The target is a zinc finger DksA/TraR C4-type domain-containing protein from Comamonadaceae.

Target sequence: MTHPAPQDSQRWQAIKAKLLQRQEELEREISAARAEIEQDAQNSPEEPGDAAQRLEAKEVRQAELARDQAEHASIGRALARIDAGEYGQCAQCGQSISEQRLLARPESTLCINCKQEAEEHAH

Starting nanobody, numbered sequentially along the chain: EVQLVESGGGTVQPGGSLRLSCEVSGTTLSIELMGWDRQAPGKQRELVATIFSDGTKVYADSVKGRFAISRDKDKNTVYLEMNNLKPEDTAVYYCDVLTYDSASDRLSDSWGQGTQVTVSS

Structure prediction before any mutation:
């Protein structure tokens, strides 16, 4: 494989730096969310009139945590693919992921077509 | 054709400040990111700072807290404010941009001729 030109190398370095920065942010957010959920579980019993509101708020917090955990996992996979020299290839079909998609969503491991097929098969 | 004009380099004492600027012209393509890298004599070129089109800013660890990147959206101009400069910051600083051509679905890198920054007593 030919060595990329300096500006091509800088492009991947900028994308990797963005992924690492987002990873650090997510780790802090996930840690804080877990602590909040754990603290809430240890607190006094809910009053009956507040139970529905607290359940709805708990469900929102848990959904946000799940989204953050999924994004964190996707970032980990993308960073591993960068280190392996596989970044930019769709993990399902092997074709190139568009560069604009990678700039907009650098954690992507599937091209837009394979991503859409995966979402359709999930229901 | 993309043209990049860098300015603001010079010689400064340790602890001093400089502000680099880079004006991008000659293109109607979408600019997806703008940034700065640098190369000291005998060293590899390294990323200094990048600003993405969504406003996200990334920095090399060696310059965090001392350098600030910003963009003037109306003028396609990127700036690098460099504070608390150290002799280790001595290098040629290159402006770079990444443009997107939707007709070909292709990104293209462009970079300037560089501007010298020298930090010495």
């Amino acid at each position: 494989m030919t060595h990329p030109a300096p500006q091509d190398s800088q492009r991947w370095q900028a994308i990797k730096a963005k992924l690492l920065q987002r990873q650090e942010e997510l780790e802090r957010e996930i840690s804080a969310a877990r602590a909040e959920i754990e603290q809430d579980a240890q607190n006094s019993p809910e009053e009956p009139g507040d139970a529905a509101q607290r359940l709805e708020a708990k469900e929102v917090r848990q959904a946000e945590l799940a989204r953050d955990q999924a994004e964190h996992a996707s970032i980990g996979r993308a960073l591993a693919r960068i280190d392996a020299g596989e970044y930019g290839q769709c993990a399902q079909c092997g074709q190139s992921i568009s560069e604009q998609r990678l700039l907009a969503r650098p954690e992507s491991t599937l091209c837009i077509n394979c991503k859409q097929e995966a979402e359709e098969h999930a229901h | 054709e993309v043209q990049l004009v860098e300015s603001g380099g010079g010689t400064v004492q340790p602890g001093g400040s400089l502000r680099l600027s880079c004006e991008v012209s000659g293109t109607t393509l979408s600019i997806e990111l703008m940034g700065w890298d640098r190369q000291a004599p005998g060293k590899q070129r390294e990323l200094v700072a990048t600003i993405f089109s969504d406003g996200t800013k990334v920095y090399a660890d060696s310059v965090k807290g001392r350098f600030a990147i910003s963009r003037d959206k109306d003028k396609n101009t990127v700036y690098l404010e460099m504070n608390n400069l150290k002799p280790e910051d001595t290098a040629v600083y290159y402006c770079d941009v990444l443009t997107y051509d939707s007709a070909s679905d292709r990104l293209s890198d462009s970079w300037g001729q560089g501007t010298q920054v020298t930090v010495s007593s």

All structures and outcomes here come from prediction, and none has been measured.

## Mutant 1: Y100K

Y100K, in the binder's CDR3 loop, is a predicted loss against the starting design. Tyr100 rests against the target's Gln100, and with lysine there, no reliable binding pose emerges. A flexible, charged chain may be a poor substitute for the broad tyrosine ring.

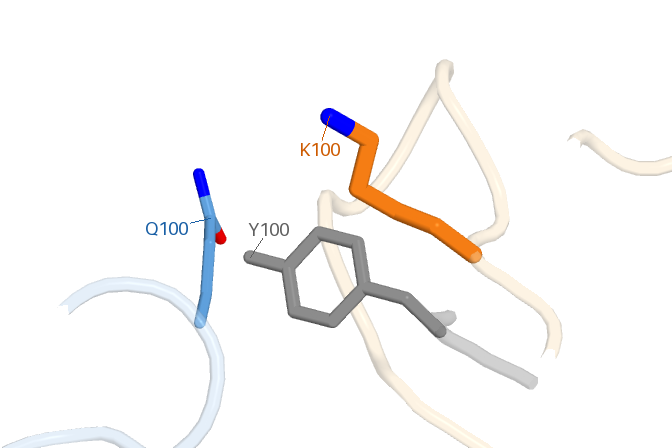
Y100K beside target Gln100, with the old side chain in gray, the new one in orange and the target in blue. Each close-up shows one of several predicted models, with close polar atoms joined by dashes; the text goes by what most predictions agree on, which may be fewer bonds.

## Mutant 2: Y100V

Y100V is also disfavored by the calculation. Valine is uncharged, yet the complex is again uncertain. It is probably too short to reproduce tyrosine's contact with target Gln100.

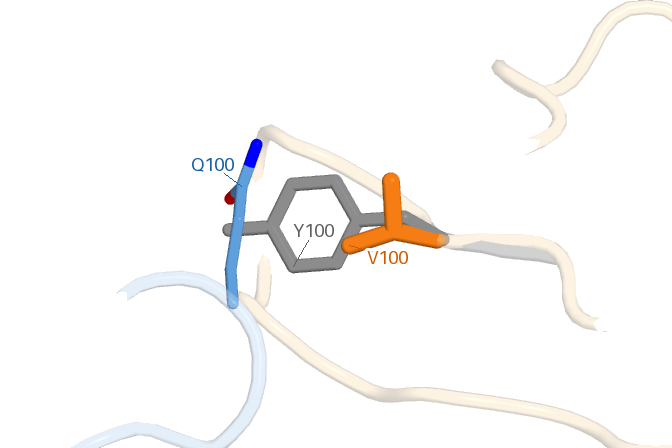
Y100V, shown with target Gln100.

## Mutant 3: Y100T/L107Y/D109R

The CDR3 triple Y100T/L107Y/D109R gives a predicted loss. Besides replacing Tyr100, it enlarges Leu107, which lies against target Glu99 and Leu103, and reverses the charge of Asp109, the salt-bridge partner of target Arg11. Any of these could explain why no convincing pose forms.

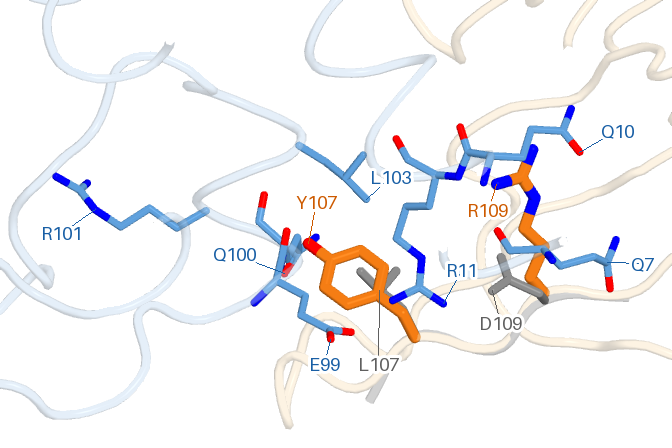
L107Y and D109R overlaid on the earlier pose, near target Arg11, Glu99 and Leu103.

## Mutant 4: T56L/Y100F

T56L/Y100F brings a large predicted loss. The binder's Thr56, in CDR2, touches target Lys18, and leucine makes that position bulkier and nonpolar. Phenylalanine keeps Tyr100's ring but drops its hydroxyl. Either hydroxyl might matter, though the uncertain complex cannot settle that.

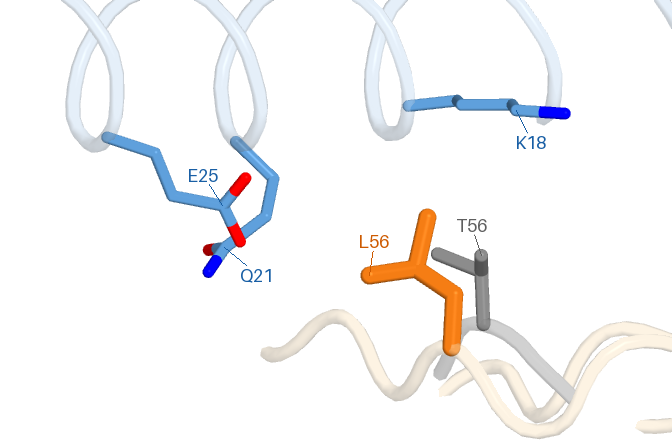
T56L with target Lys18, Gln21 and Glu25.

## Mutant 5: L107F/D109N

The calculation disfavors L107F/D109N. A rigid ring replaces the leucine beside target Glu99 and Leu103, while asparagine removes the charge facing target Arg11. The binder has no dependable placement, and the two effects cannot be separated.

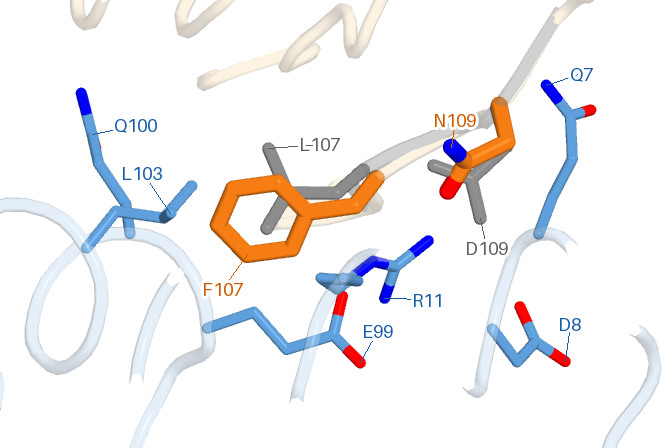
L107F and D109N overlaid on the earlier pose, with target Arg11, Glu99 and Leu103.

## Mutant 6: L98I/D109G/S110A

L98I/D109G/S110A, all in CDR3, comes out as a predicted loss. The binder's Leu98 contacts target Arg11 and Leu103, while its Ser110 has no steady partner. Altered branching at 98 or a looser backbone from Gly109 could account for the poorly defined complex.

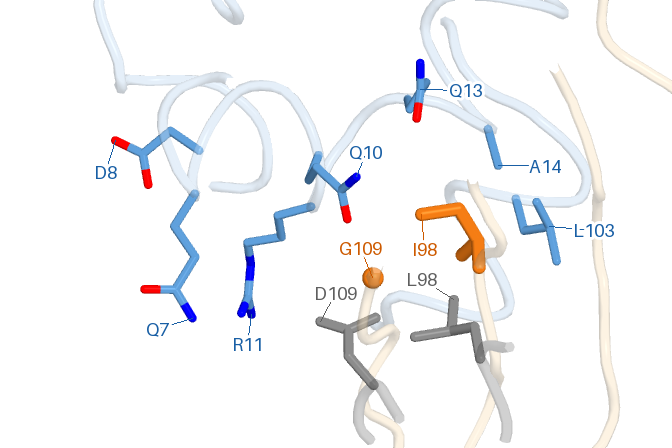
L98I and D109G near target Arg11, Ala14 and Leu103.

## Mutant 7: L98G/L107E

L98G/L107E is strongly disfavored by the calculation. Both binder leucines lean on target Leu103, and without them no clear pose remains. Removing one side chain and charging the other plausibly deprives that nonpolar spot of suitable partners.

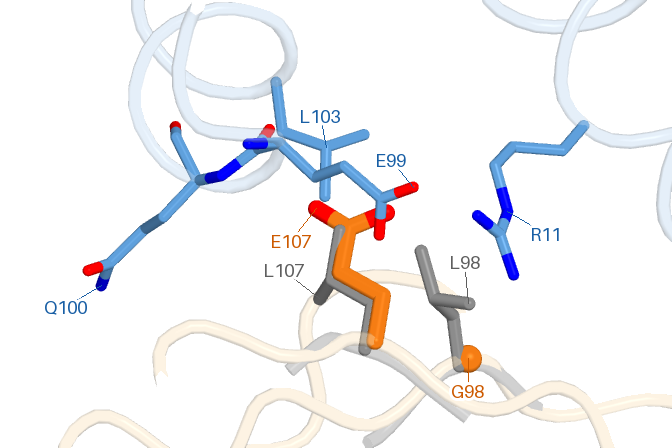
L98G and L107E overlaid on the earlier pose, near target Arg11, Glu99 and Leu103.

## Mutant 8: F52M/Y100T/S108R

A large predicted loss follows from F52M/Y100T/S108R. In CDR2, Phe52 covers target Ala14 and Lys18, whereas the binder's Ser108 has no regular contact. Giving up the rings at both 52 and 100 may be what leaves the pose unresolved. The starting design remains the best design so far.

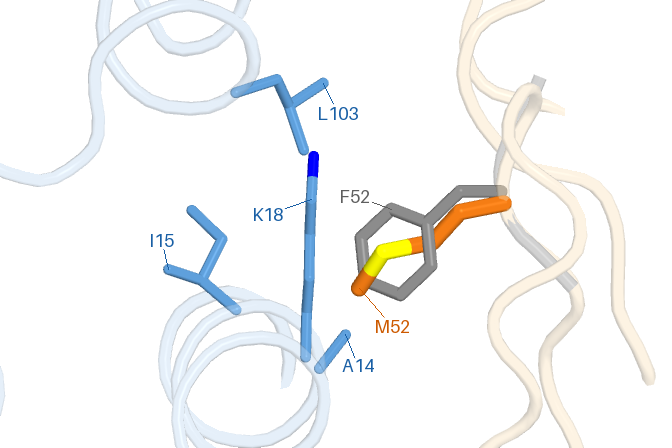
F52M with target Ala14, Ile15, Lys18 and Leu103.

## Mutant 9: L107I/D109Y

L107I/D109Y is a predicted gain and becomes the best design so far. Ile107 keeps leucine's contacts with target Glu99 and Leu103, adds target Arg11 and Trp12, and forms a backbone hydrogen bond to Glu99. Tyr109 lies against Arg11, so the old salt bridge appears dispensable in this combination.

The pose shifts too. The binder's Tyr100 reaches target Leu103, and its Asp105 hydrogen-bonds to target Ser98 and the Glu99 backbone, while binder Thr50 and Leu98 lose their packing. A better-seated CDR3 is a likely explanation, though neither mutation can take the credit alone.

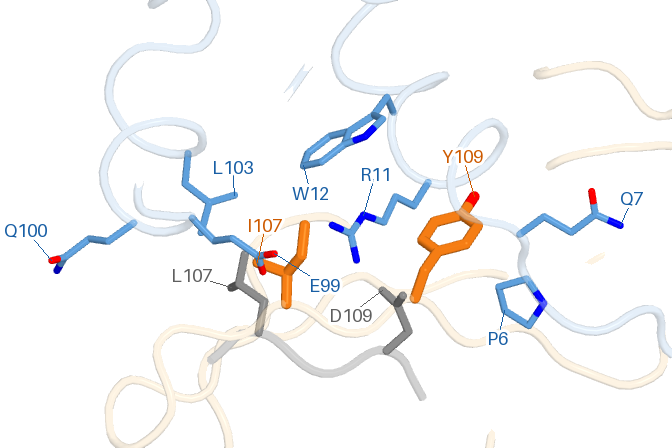
L107I and D109Y among target Arg11, Trp12, Glu99 and Leu103.

## Mutant 10: D54A/I107L/S110T

Built on mutant 9, D54A/I107L/S110T is a large predicted loss. Alanine cannot keep the salt bridge from CDR2's Asp54 to target Lys18, and leucine replaces the isoleucine that reaches target Trp12. Either could contribute to the lack of a credible pose, while binder position 110 has no steady contact to lose.

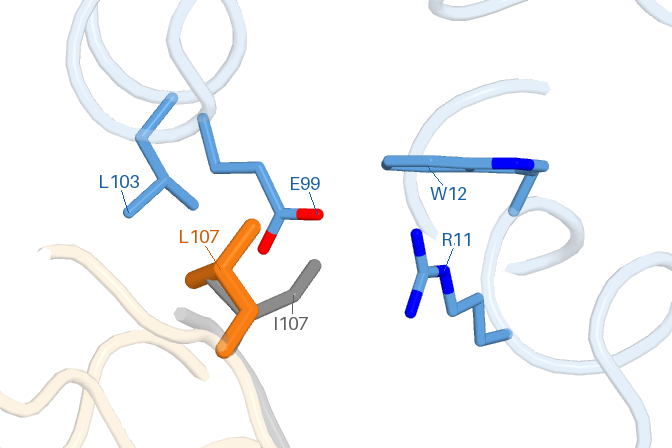
I107L overlaid on the earlier pose, with target Arg11, Trp12, Glu99 and Leu103.

## Mutant 11: V58S/L98D

The calculation strongly disfavors V58S/L98D. In CDR2, Val58 sits against target Ala17 and Lys18, while the binder's Leu98 now only grazes target Arg11 and Leu103. The binder can no longer be placed reliably, perhaps because serine and aspartate are costly to pull out of water.

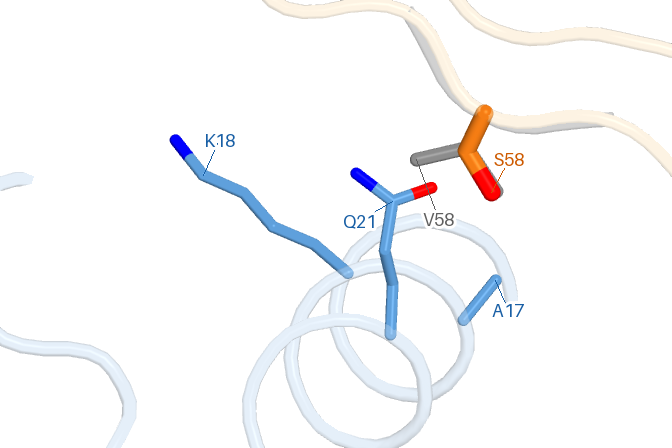
V58S overlaid on the earlier pose, beside target Ala17, Lys18 and Gln21.

## Mutant 12: K57R

K57R, in CDR2, is favored by the calculation and is carried forward. Lys57 makes a backbone hydrogen bond to target Gln21, but after a shift in pose Arg57 has no consistent target contact. The contacts do not explain this gain.

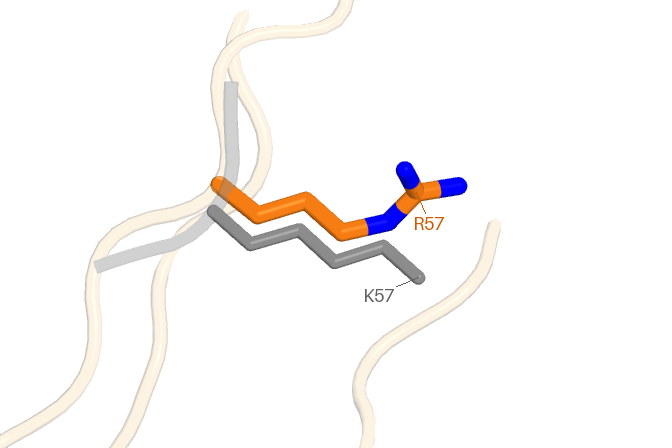
K57R, with no target residue close enough to draw.

## Mutant 13: L33V/F52W/Y59W

Adding L33V/F52W/Y59W yields a predicted gain, and all three mutations are kept. By now the binder's Phe52 touches only target Lys18, whereas Trp52 spans Ala14, Ile15 and Lys18. Its larger ring seems well suited to that helix's nonpolar side chains and lysine's hydrocarbon stem.

Also in CDR2, Trp59 turns a faint contact with target Gln21 into a backbone hydrogen bond. In CDR1, Val33 brushes target Ala14, where leucine had no steady contact. The pose shifts, bringing binder Tyr109 onto target Pro6 and binder Asp61 near the like-charged target Glu24. Each mutation's share of the gain is unknown.

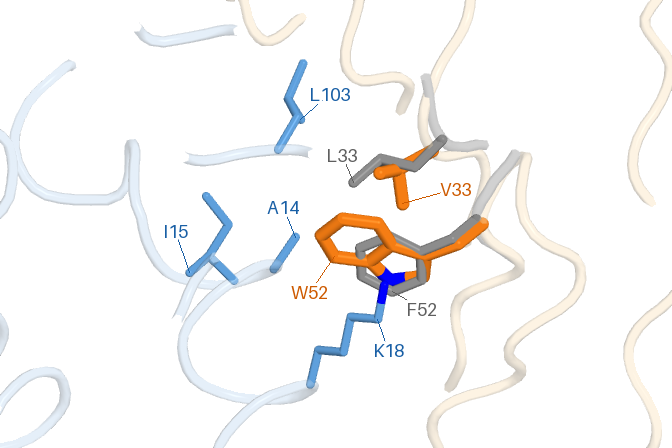
F52W and L33V with target Ala14, Ile15, Lys18 and Leu103.

## Mutant 14: V58F/L98N/S110A

Against mutant 13, V58F/L98N/S110A is a large predicted loss. Val58 fits against target Ala17, Lys18 and Gln21, but Phe58 meets target Gln13 and Ala14 in a different pose. The binder's Asn98 trades leucine's light contacts for a hydrogen bond to the target's Gln100 backbone, and Ala110 loses a glancing touch on target Pro6. The ring may be too big for valine's site.

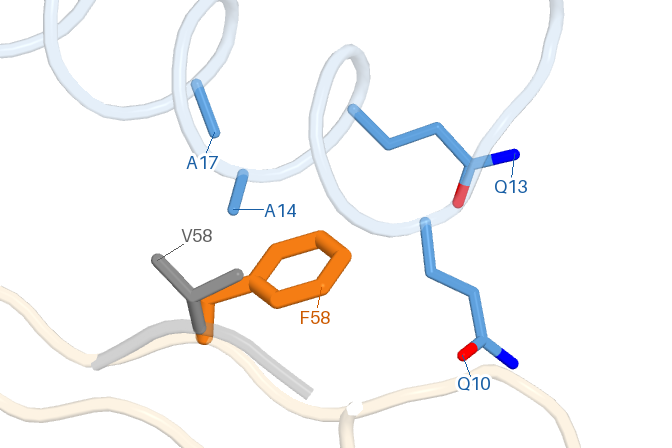
V58F near target Gln13, Ala14 and Ala17, with the old binder overlaid on the new pose.

## Mutant 15: D105W

On its own, D105W is strongly disfavored by the calculation. In CDR3, Asp105 hydrogen-bonds to target Ser98 and to the backbone of target Glu99 and Gln100, at the start of a helix. A small carboxylate suits the exposed amides typical of such a site. Tryptophan cannot accept those bonds, which probably explains why no firm pose survives.

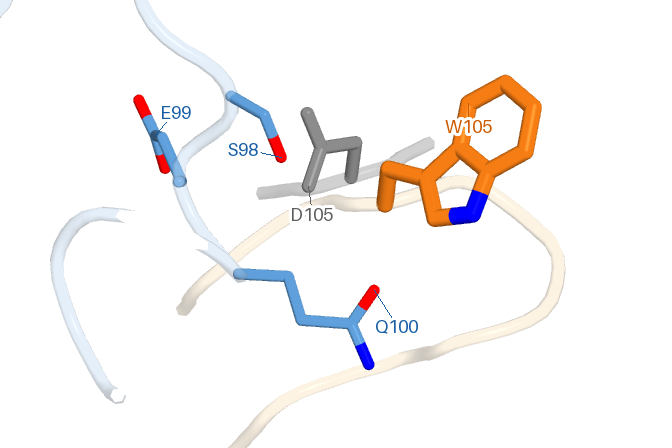
D105W overlaid on the earlier pose, with target Ser98, Glu99 and Gln100.

## Mutant 16: D54F/D105S/Y109H

D54F/D105S/Y109H produces a large predicted loss. It removes the salt-bridge partner of target Lys18, shortens the side chain bonded to target Ser98, and shrinks the ring on target Pro6. Losing both aspartates is a plausible cause of the uncertain complex, though histidine may contribute.

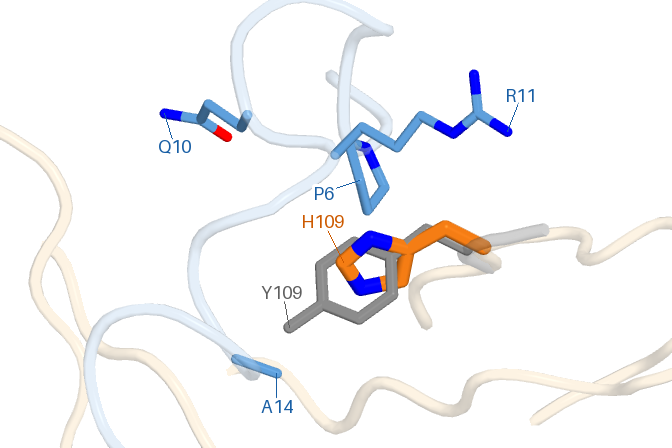
Y109H overlaid on the earlier pose, near target Pro6, Gln10 and Arg11.

## Mutant 17: T56Y/V58N/S110L

The calculation heavily disfavors T56Y/V58N/S110L. The binder's Thr56 and Val58 both contact target Lys18, while its Ser110 only skims target Pro6. Extra bulk at 56 or a polar amide at 58 may spoil the fit along the helix, but there is no trustworthy pose to confirm it.

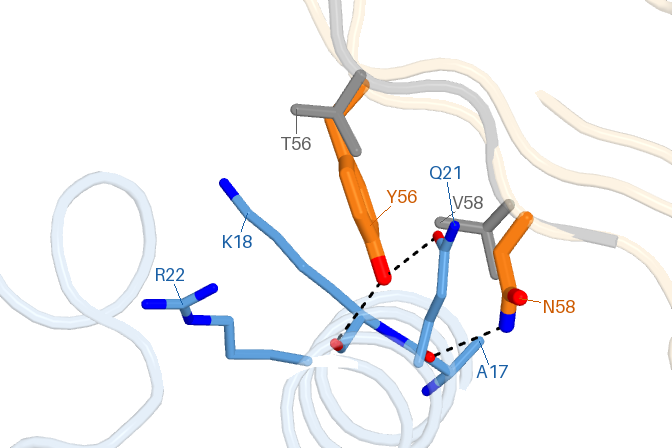
V58N and T56Y with target Ala17, Lys18, Gln21 and Arg22.

## The resulting design

The best design overall is mutant 13, which carries L33V/F52W/K57R/Y59W/L107I/D109Y. It is a large predicted gain over the start, with a confidently modelled interface.

Its sequence: EVQLVESGGGTVQPGGSLRLSCEVSGTTLSIEVMGWDRQAPGKQRELVATIWSDGTRVWADSVKGRFAISRDKDKNTVYLEMNNLKPEDTAVYYCDVLTYDSASDRISYSWGQGTQVTVSS

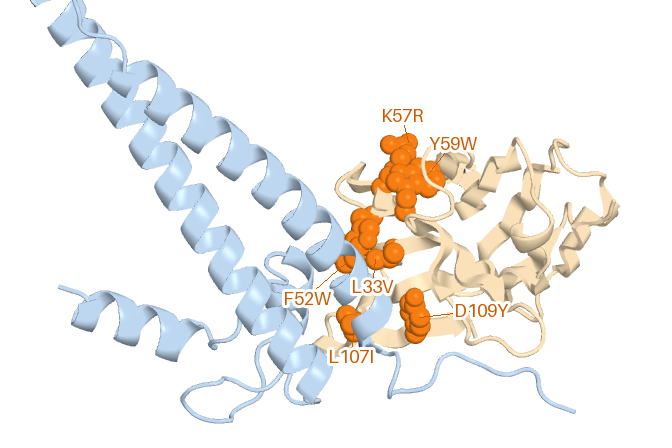
The whole final complex, with the target in pale blue, the binder in pale orange and side chains that differ from the start as orange spheres.

## What this target wants

The predictions favor a binder that holds two patches. Along the target helix from Ala14 to Gln21, CDR2 supplies a large aromatic at 52, an aspartate at 54 to pair with target Lys18, and compact threonine and valine at 56 and 58. Binder positions 57 and 59 add backbone hydrogen bonds to target Gln21.

Around target Ser98 to Leu103, the favored CDR3 has tyrosine at 100, aspartate at 105 and isoleucine at 107, with its Tyr109 reaching over to target Pro6. Single mutations support Tyr100 and Asp105 directly, while the other side-chain preferences on these patches are inferred from combined changes.

The predictions argue against replacing the binder's Tyr100 or putting bulk in place of its Asp105. More tentatively, they disfavor removing the charge at 54, enlarging 56 or 58, and making 58, 98 or 107 polar.